Engineer: The target is a DUF2147 domain-containing protein from Aurantimonadaceae.
Target sequence: MALCLASAGGGALAAEPIVGNWKTENGTTVAFQDCGGAFCARIQTGEFKGREIGRMSGKGNAYTGTVTDPRSNKTYEGSATIAGNALELKGCVAKVFCRSQHWTR
Starting binder, the first reference: MLSRSEVIDRLWDIMFDLAEAFIKLASTSSNVEEEREEFRRIKRKHEEFVSTLKSSASSDELSEEELREFEELEREIEKLAEKFRRKLASQ

The predicted pose of the binder on its target:
């Protein structure tokens, strides 16, 4: 009878590591939240509060998608890699010119 | 007067435009070896200059030498982007 609970299955146990608040290099806060099967990044503090700047898919410590610079509205091929409390956010133009930021929590 | 961070953002923006121009040219031309080498050279100059600006700690304002280097680099990037754009338009 109690064996149903003993098999406490996969996705119901934890959110993916990307979810939550991250602090950017400049001290602003950006949150990743579940958004229809992806993870959307939204600025929480500062000049661009409320702006969505990323949409990522993946699991564990590796994600890919898009990143948008709120200053210029330019959109990049994006990726995010997580190591513990650090996140490297990389944006590229067709893989030939890339810029990275390092976020923490 | 532009701060260090504004200079870095300005250079990033014009390098983005140059990279887009190069990619379009490479996708429509059979031989872009010269343009690829020009792009690699300017990309290295950009990386080196940005690294220099980030390692300078004295103030948020650029020195006269840093301002001159910025202006020279900005002109080089814009000139190369124009060159690629003109070649693309001629095809």
């Amino acid at each position: 009878m109690a064996l149903c609970l003993a098999s406490a299955g996969g996705g119901a146990l934890a959110a993916e590591p990307i979810v939550g608040n991250w602090k950017t290099e400049n001290g602003t806060t950006v949150a990743f939240q579940d958004c229809g099967g992806a993870f959307c990044a939204r600025i929480q503090t500062g000049e661009f509060k409320g702006r969505e700047i990323g949409r990522m898919s993946g699991k564990g410590n590796a994600y890919t998608g898009t990143v948008t610079d709120p200053r210029s509205n330019k959109t990049y091929e994006g990726s995010a890699t997580i190591a513990g409390n650090a996140l490297e956010l990389k944006g590229c133009v067709a893989k030939v010119f890339c810029r990275s930021q390092h976020w923490t929590r | 007067m532009l701060s260090r961070s504004e200079v870095i953002d300005r250079l990033w923006d014009i390098m983005f435009d140059l990279a887009e121009a190069f990619i379009k040219l490479a996708s429509t031309s059979s031989n872009v070896e010269e343009e690829r080498e020009e792009f690699r050279r300017i990309k290295r100059k950009h990386e080196e200059f940005v690294s220099t600006l980030k390692s300078s700690a004295s103030s948020d304002e650029l020195s006269e030498e840093e301002l001159r280097e910025f202006e020279e680099l900005e002109r080089e990037i814009e000139k190369l982007a124009e060159k690629f754009r003109r070649k693309l338009a001629s095809q």
Nothing here has been tested at the bench: the structures and every effect on binding are computed by a model.

Engineer: The first variant carries D9R and K43Y. In the reference, D9 on the binder's first helix forms salt bridges with the target's R71 and R99. K43, on the second helix, hydrogen-bonds through its side chain to the backbone of the target's V96 and rests against F97. If these replacements were the only differences from the reference, would predicted binding remain the same?

Analyst: No, it is predicted to decrease, so the reference stays as it is. The model no longer places either new side chain with confidence. A likely reason is charge: D9R puts a positive side chain where a negative one faced two target arginines. The share owed to K43Y can't be separated out.

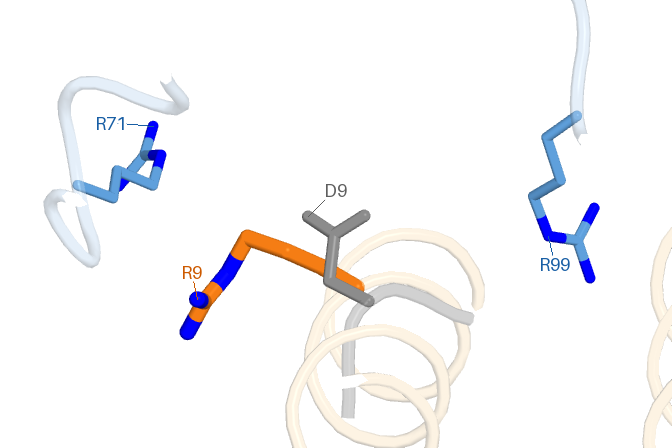
Binder replacement D9R near the target's R71 and R99, with the old side chain in gray, the new one in orange and the target's residues in blue. In every panel, a dashed line is a polar contact in that particular model; the text counts only contacts that most of the models share.

Engineer: Next, I8E with E20Q, both on the first helix. I8 only grazes the target's R99, and E20 only grazes V93. Would this pair hurt how the binder sticks to the target?

Analyst: No, likely no real effect is the prediction, and the reference is unchanged. E8 and Q20 make the same marginal contacts as the residues they replace. With so little contact at either position before or after, a small effect is plausible.

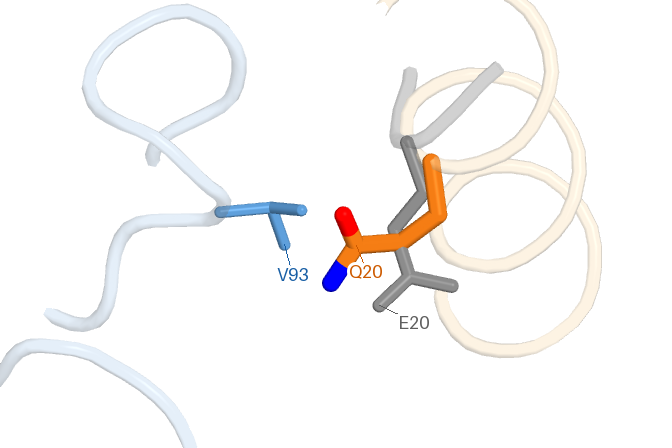
Binder replacement E20Q beside the target's V93.

Engineer: Now T28K on the first helix and V50I on the second. Neither old residue has a steady contact with the target. Does the pair weaken or strengthen predicted binding?

Analyst: It strengthens it, by a large predicted margin, and this variant becomes the reference. Yet K28 and I50 don't touch the target steadily either. Elsewhere, the binder's F16 gains contact with the target's F97 but leaves K74, while W12 loses both its hydrogen bond and its packing with Y76. Those contacts don't explain so large a gain, and the two replacements can't be told apart.

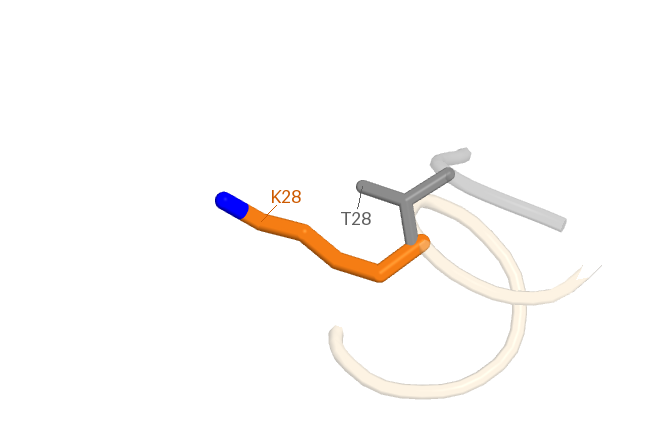
Binder replacement T28K, with no target residue close enough to be drawn.

Engineer: On that new reference, take S5Y and V7A, near the start of the first helix. Neither S5 nor V7 has a steady target contact. Could I trouble you to assess whether they turn this into a better or a worse binder?

Analyst: A better binder, by prediction, and the variant is carried forward. Y5 now lies against the target's E25 and N26, while A7 still touches nothing steadily. The larger aromatic side chain probably covers target surface that serine could not, though V7A came along and its share is unknown.

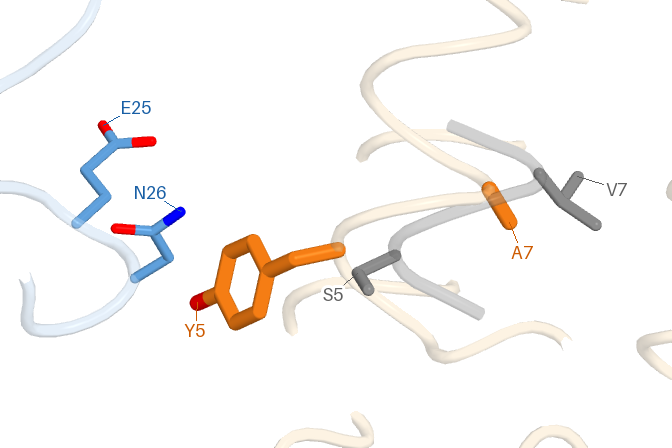
Binder replacements S5Y and V7A near the target's E25 and N26.

Engineer: Consider F16N and I23V, again on the first helix. F16 sits against the target's Y76, V93, F97 and R99, and I23 against A94. If these were the only changes to the reference, would predicted binding remain the same?

Analyst: No, it would decrease greatly, according to the model, so the reference holds. N16 gains a hydrogen bond to Y76 and still touches V93, but its contacts with F97 and R99 are gone. V23 keeps A94 and adds V96. The binder's W12 picks up Y76 and V93, while A19 and F39 let go of F97. The likely cost is trading a large aromatic ring for a smaller, polar side chain at a largely hydrophobic spot.

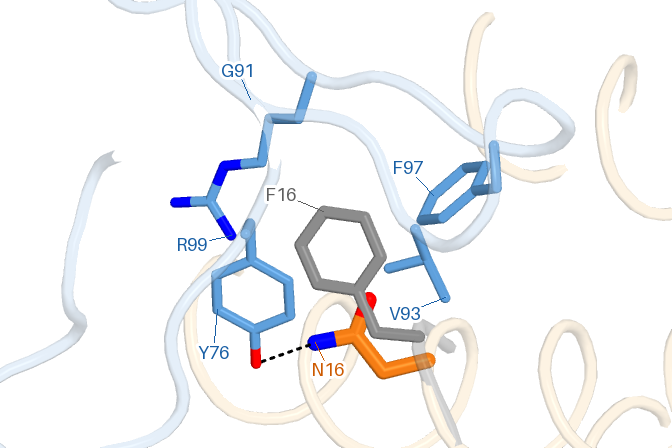
Binder replacement F16N among the target's Y76, G91, V93, F97 and R99.

Engineer: What about F16E with K43V? F16 has the same four target neighbors, and K43 rests on the target's F97. Would this variant hurt how the binder sticks to the target?

Analyst: Yes, it's predicted to hurt, and by a lot; the reference is kept. E16 does find partners: a salt bridge with the target's K74 and a hydrogen bond to Y76, plus packing on Y76 and V93. But the binder's D17 loses its own salt bridge with K74, and F97 loses contact with F16, A19 and F39. V43 still touches F97. The new polar contacts apparently don't repay the lost aromatic surface.

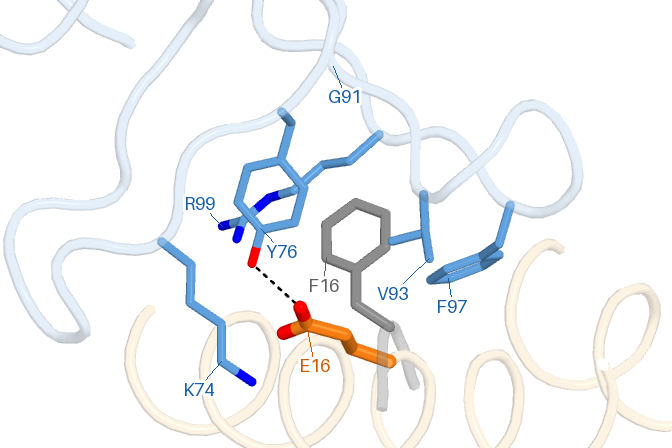
Binder replacement F16E among the target's K74, Y76, G91, V93, F97 and R99.

Engineer: Next come D13R and K24A on the first helix. D13 sits close to the target's D69, like charge to like charge. K24 has no steady contact. Does the pair weaken or strengthen predicted binding?

Analyst: It strengthens it, and the variant becomes the reference. R13 forms a salt bridge with D69 and lies along the target's R71, although that places two positive charges near each other. A24 touches nothing steadily. Elsewhere on the binder, F16 reaches G91, E20 gains a salt bridge with K74, and I23 reaches V93. Turning a repulsion with D69 into an attraction is the plausible reason, with K24A's part unresolved.

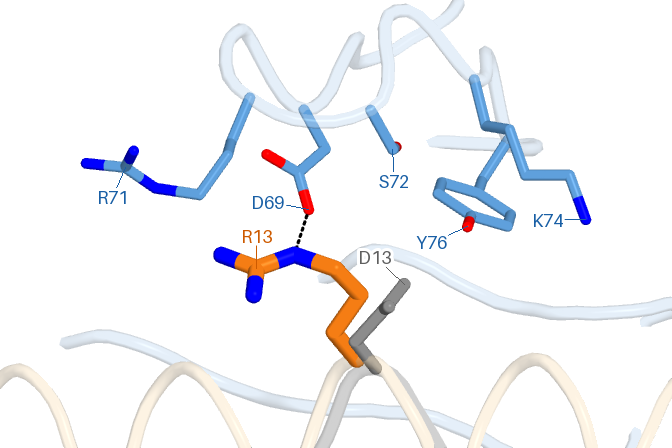
Binder replacement D13R near the target's D69, R71, S72, K74 and Y76.

Engineer: Now Y5S and W12T. Y5 leans on the target's N26, and W12 covers F97, C98 and R99. Could you assess whether this makes a better or a worse binder?

Analyst: A much worse binder, as predicted, so the reference remains. S5 only skims N26, and T12 keeps F97 and R99 but drops C98. The binder's F16 gains C92, F39 gains V96, and K43 regains its side-chain hydrogen bond to the backbone of V96, while I23 loses V93. Both replacements swap a large aromatic side chain for a small one, so lost buried surface is a fair inference. Which matters more is unknown.

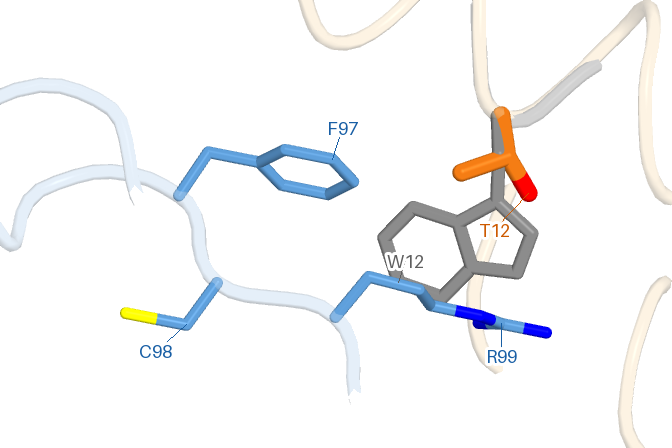
Binder replacement W12T beside the target's F97, C98 and R99.

Engineer: Take F16A with K43W. F16 now touches the target's Y76, G91, V93, F97 and R99; K43 touches F97. If these were the only differences from the reference, would predicted binding remain the same?

Analyst: No, it would drop sharply in the model's estimate, and the reference stands. A16 reaches only Y76. W43 still lies on F97, but the binder's W12 and M15 lose that residue, and I23 exchanges V93 for F97. R13 adds packing on D69. Alanine is probably too small to fill the space the ring occupied, and the tryptophan at 43 doesn't make up for it.

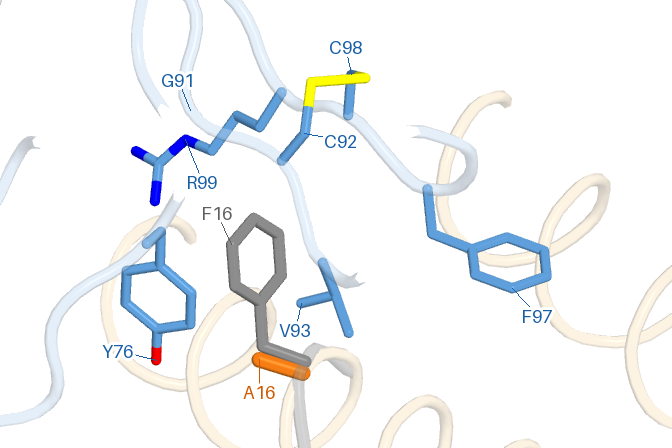
Binder replacement F16A among the target's Y76, G91, C92, V93, F97, C98 and R99.

Engineer: Then D9Y and A19I. D9 holds a salt bridge with the target's R99, and A19 rests on F97. Would these replacements hurt how the binder sticks to the target?

Analyst: Yes, it's predicted to hurt, so the reference isn't replaced. Y9 hydrogen-bonds to D69 and lies against D69 and R71, while I19 touches V93 and F97. The binder's E6 gains a salt bridge with R71 and I23 reaches F97, but R13 loses its salt bridge with D69 and W12 loses F97. Losing the negative charge opposite R99 may be part of the cost; A19I can't be excluded.

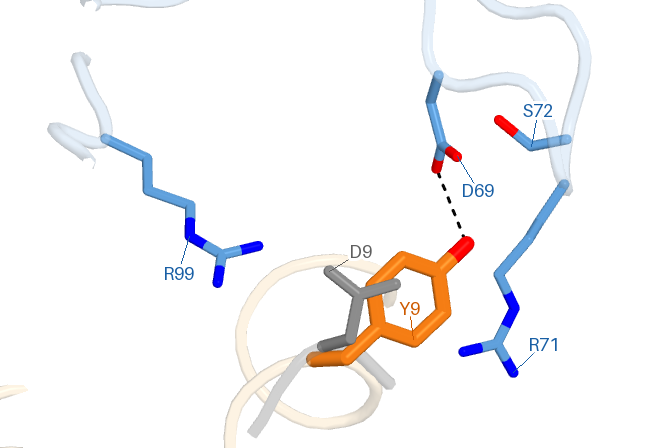
Binder replacement D9Y near the target's D69, R71, S72 and R99.

Engineer: Here M15Y is paired with F16D. M15 sits on the target's F97, and F16 keeps its five neighbors, Y76, G91, V93, F97 and R99. Does the variant weaken or strengthen predicted binding?

Analyst: It weakens it, with a large predicted loss, and the reference is retained. Neither Y15 nor D16 is placed reliably, so there are no new contacts to interpret. A small, charged aspartate in place of the ring at 16 is a likely contributor, but M15Y may contribute too.

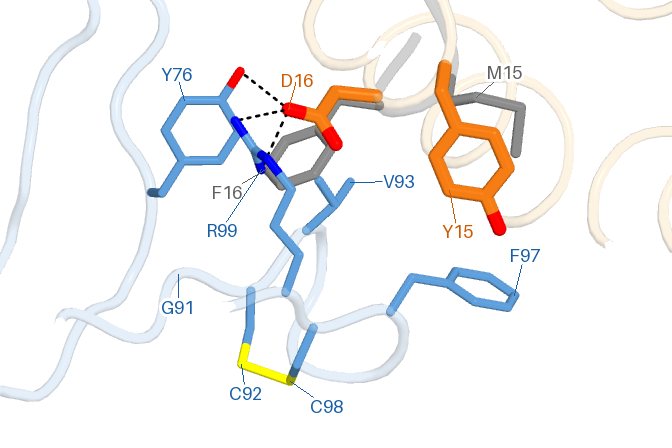
Binder replacements F16D and M15Y among the target's Y76, G91, C92, V93, F97, C98 and R99.

Engineer: Next, Y5F and E20F. Y5 leans on the target's N26, while E20 forms a salt bridge with K74 and packs against V93. Would that make a better or a worse binder?

Analyst: A worse binder, the model predicts, so the reference is unchanged. F5 keeps N26. F20 covers Y76 and V93, but its salt bridge with K74 is gone, and the binder's F16 loses G91. The lost charge pairing at 20 is a reasonable suspect, though the effect of Y5F isn't isolated.

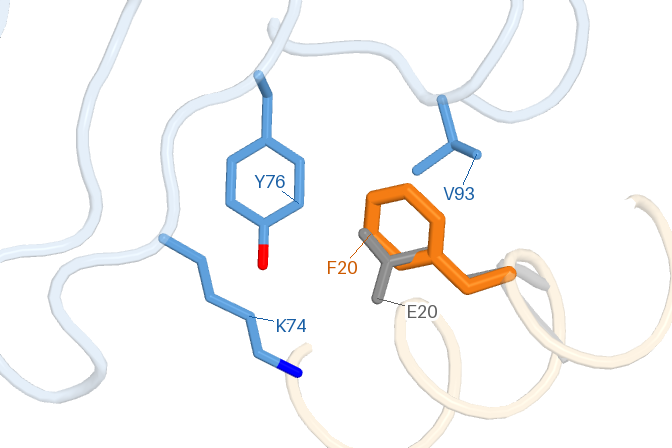
Binder replacement E20F near the target's K74, Y76 and V93.

Engineer: Consider R13H and D17E. R13 has its salt bridge with the target's D69 and lies along R71; D17 has a salt bridge with K74. If only these changed, would predicted binding remain the same?

Analyst: No, it is expected to decrease, and the reference stays. H13 keeps a hydrogen bond to D69 but no longer lies along R71. E17 has the same charge as D17, yet only brushes K74. Weaker charge pairing at both positions fits the result, without showing which counts more.

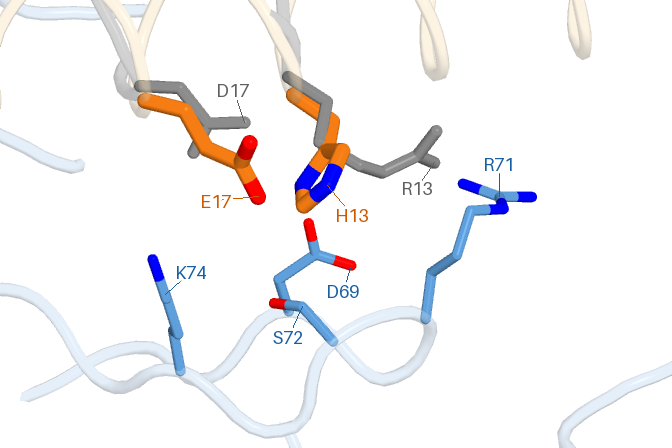
Binder replacements R13H and D17E near the target's D69, R71, S72 and K74.

Engineer: Now A19M and I23Y. A19 touches the target's F97, and I23 touches V93 and V96. Would they hurt how the binder sticks to the target?

Analyst: No, likely no real effect, by prediction; the reference is kept. M19 reaches both V93 and F97, while Y23 moves to A94. Contact gained at one position may offset contact lost at the other.

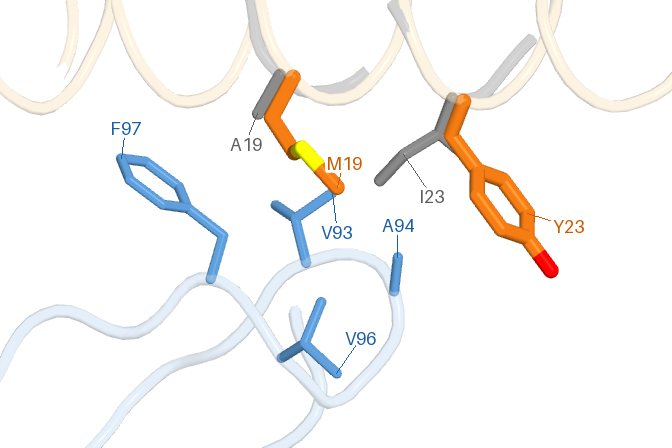
Binder replacements A19M and I23Y near the target's V93, A94, V96 and F97.

Engineer: What of M15F and I23V? M15 sits on the target's F97, and I23 on V93 and V96. Does this pair weaken or strengthen predicted binding?

Analyst: It strengthens it, and the variant becomes the reference. F15 merely skirts F97, while V23 touches A94 and F97. The binder's W12 and F16 both lose F97. On contacts alone a gain isn't obvious, so the reason stays open, as does the split between the two.

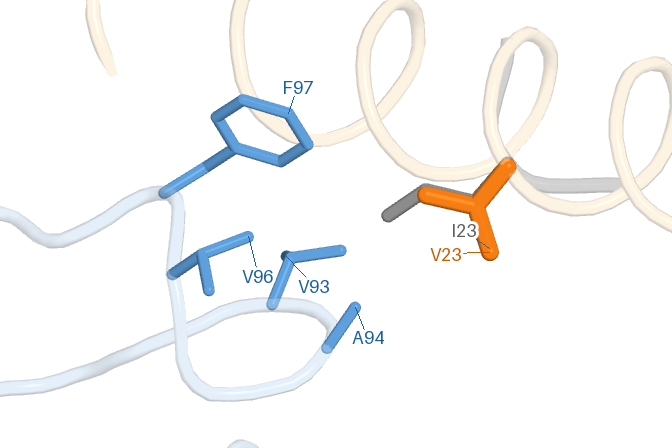
Binder replacement I23V near the target's V93, A94, V96 and F97.

Engineer: Take K45E on the second helix and S63T in a loop. Neither old residue has a steady target contact. Could you judge whether the binder becomes better or worse?

Analyst: Neither; it is predicted to stay comparable, and the reference doesn't change. E45 and T63 make no steady contact either, which is consistent with a neutral result.

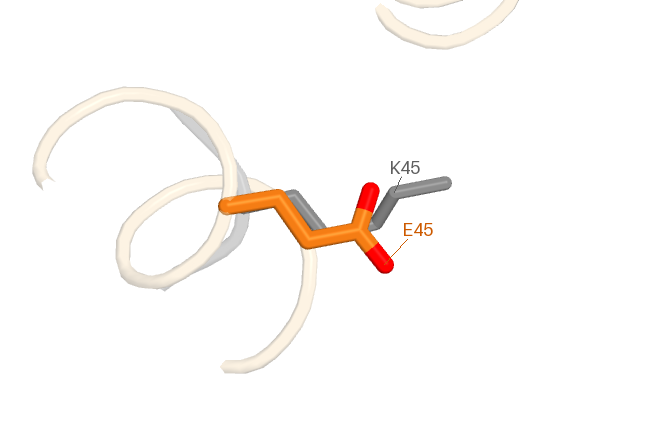
Binder replacement K45E, with no target residue close enough to be drawn.

Engineer: And Y5S with A19L? Y5 leans on the target's N26, and A19 touches V93 and F97. If these were the only differences, would predicted binding remain the same?

Analyst: No, it would decrease by a large predicted margin, so the reference survives. S5 still touches N26, and L19 still touches V93 and F97. The binder's F16, however, loses G91 and C98, and E20 loses V93. Serine offers less surface than tyrosine, which may contribute, but the contacts don't settle which replacement does the damage.

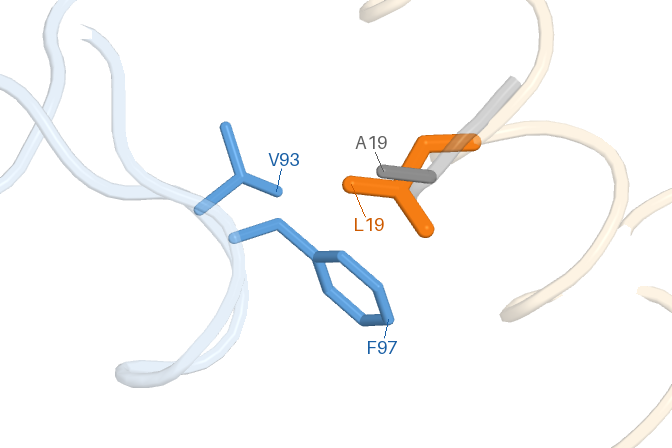
Binder replacement A19L beside the target's V93 and F97.

Engineer: Which design is the overall best, then?

Analyst: The variant that introduced M15F and I23V, predicted to bind far better than the start.
Final sequence: MLSRYEAIDRLWRIFFDLAEAFVALASKSSNVEEEREEFRRIKRKHEEFISTLKSSASSDELSEEELREFEELEREIEKLAEKFRRKLASQ

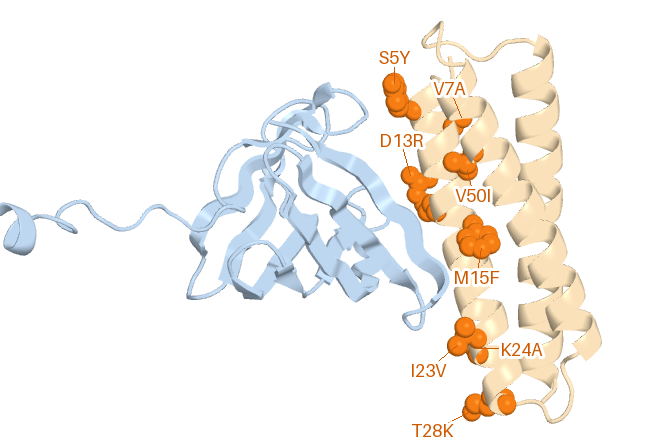
The whole final complex, with the target in pale blue, the binder in pale orange and the side chains that differ from the start as orange spheres.

Engineer: What does this target want from a binder?

Analyst: The predictions favor a large aromatic side chain at binder position 16, over the target's Y76, G91, V93, C98 and R99. N, E, A and D there all came with large predicted losses, though always beside a second replacement. W12, on C98 and R99, also looks worth keeping, as does Y5 by N26; both variants with S5 fell far, again in pairs.

Around that core, charge should complement the target: negative at 9 for R99, positive at 13 for D69, and negative at 17 and 20 for K74. At 17, length may matter too, since E17 nearly lost its contact. Avoid a positive charge facing R71 and R99 from position 9, or a negative one facing D69 from position 13.

Positions 19 and 23 want modest hydrophobic side chains near V93, A94 and F97. They seem more forgiving: M19 with Y23 is neutral, but I19 and L19 appear only in losing pairs. K43 rests on F97, and its replacements never appear alone, so its own value is uncertain. Finally, T28K with V50I brings a large predicted gain without touching the target, so contacts alone aren't a complete guide.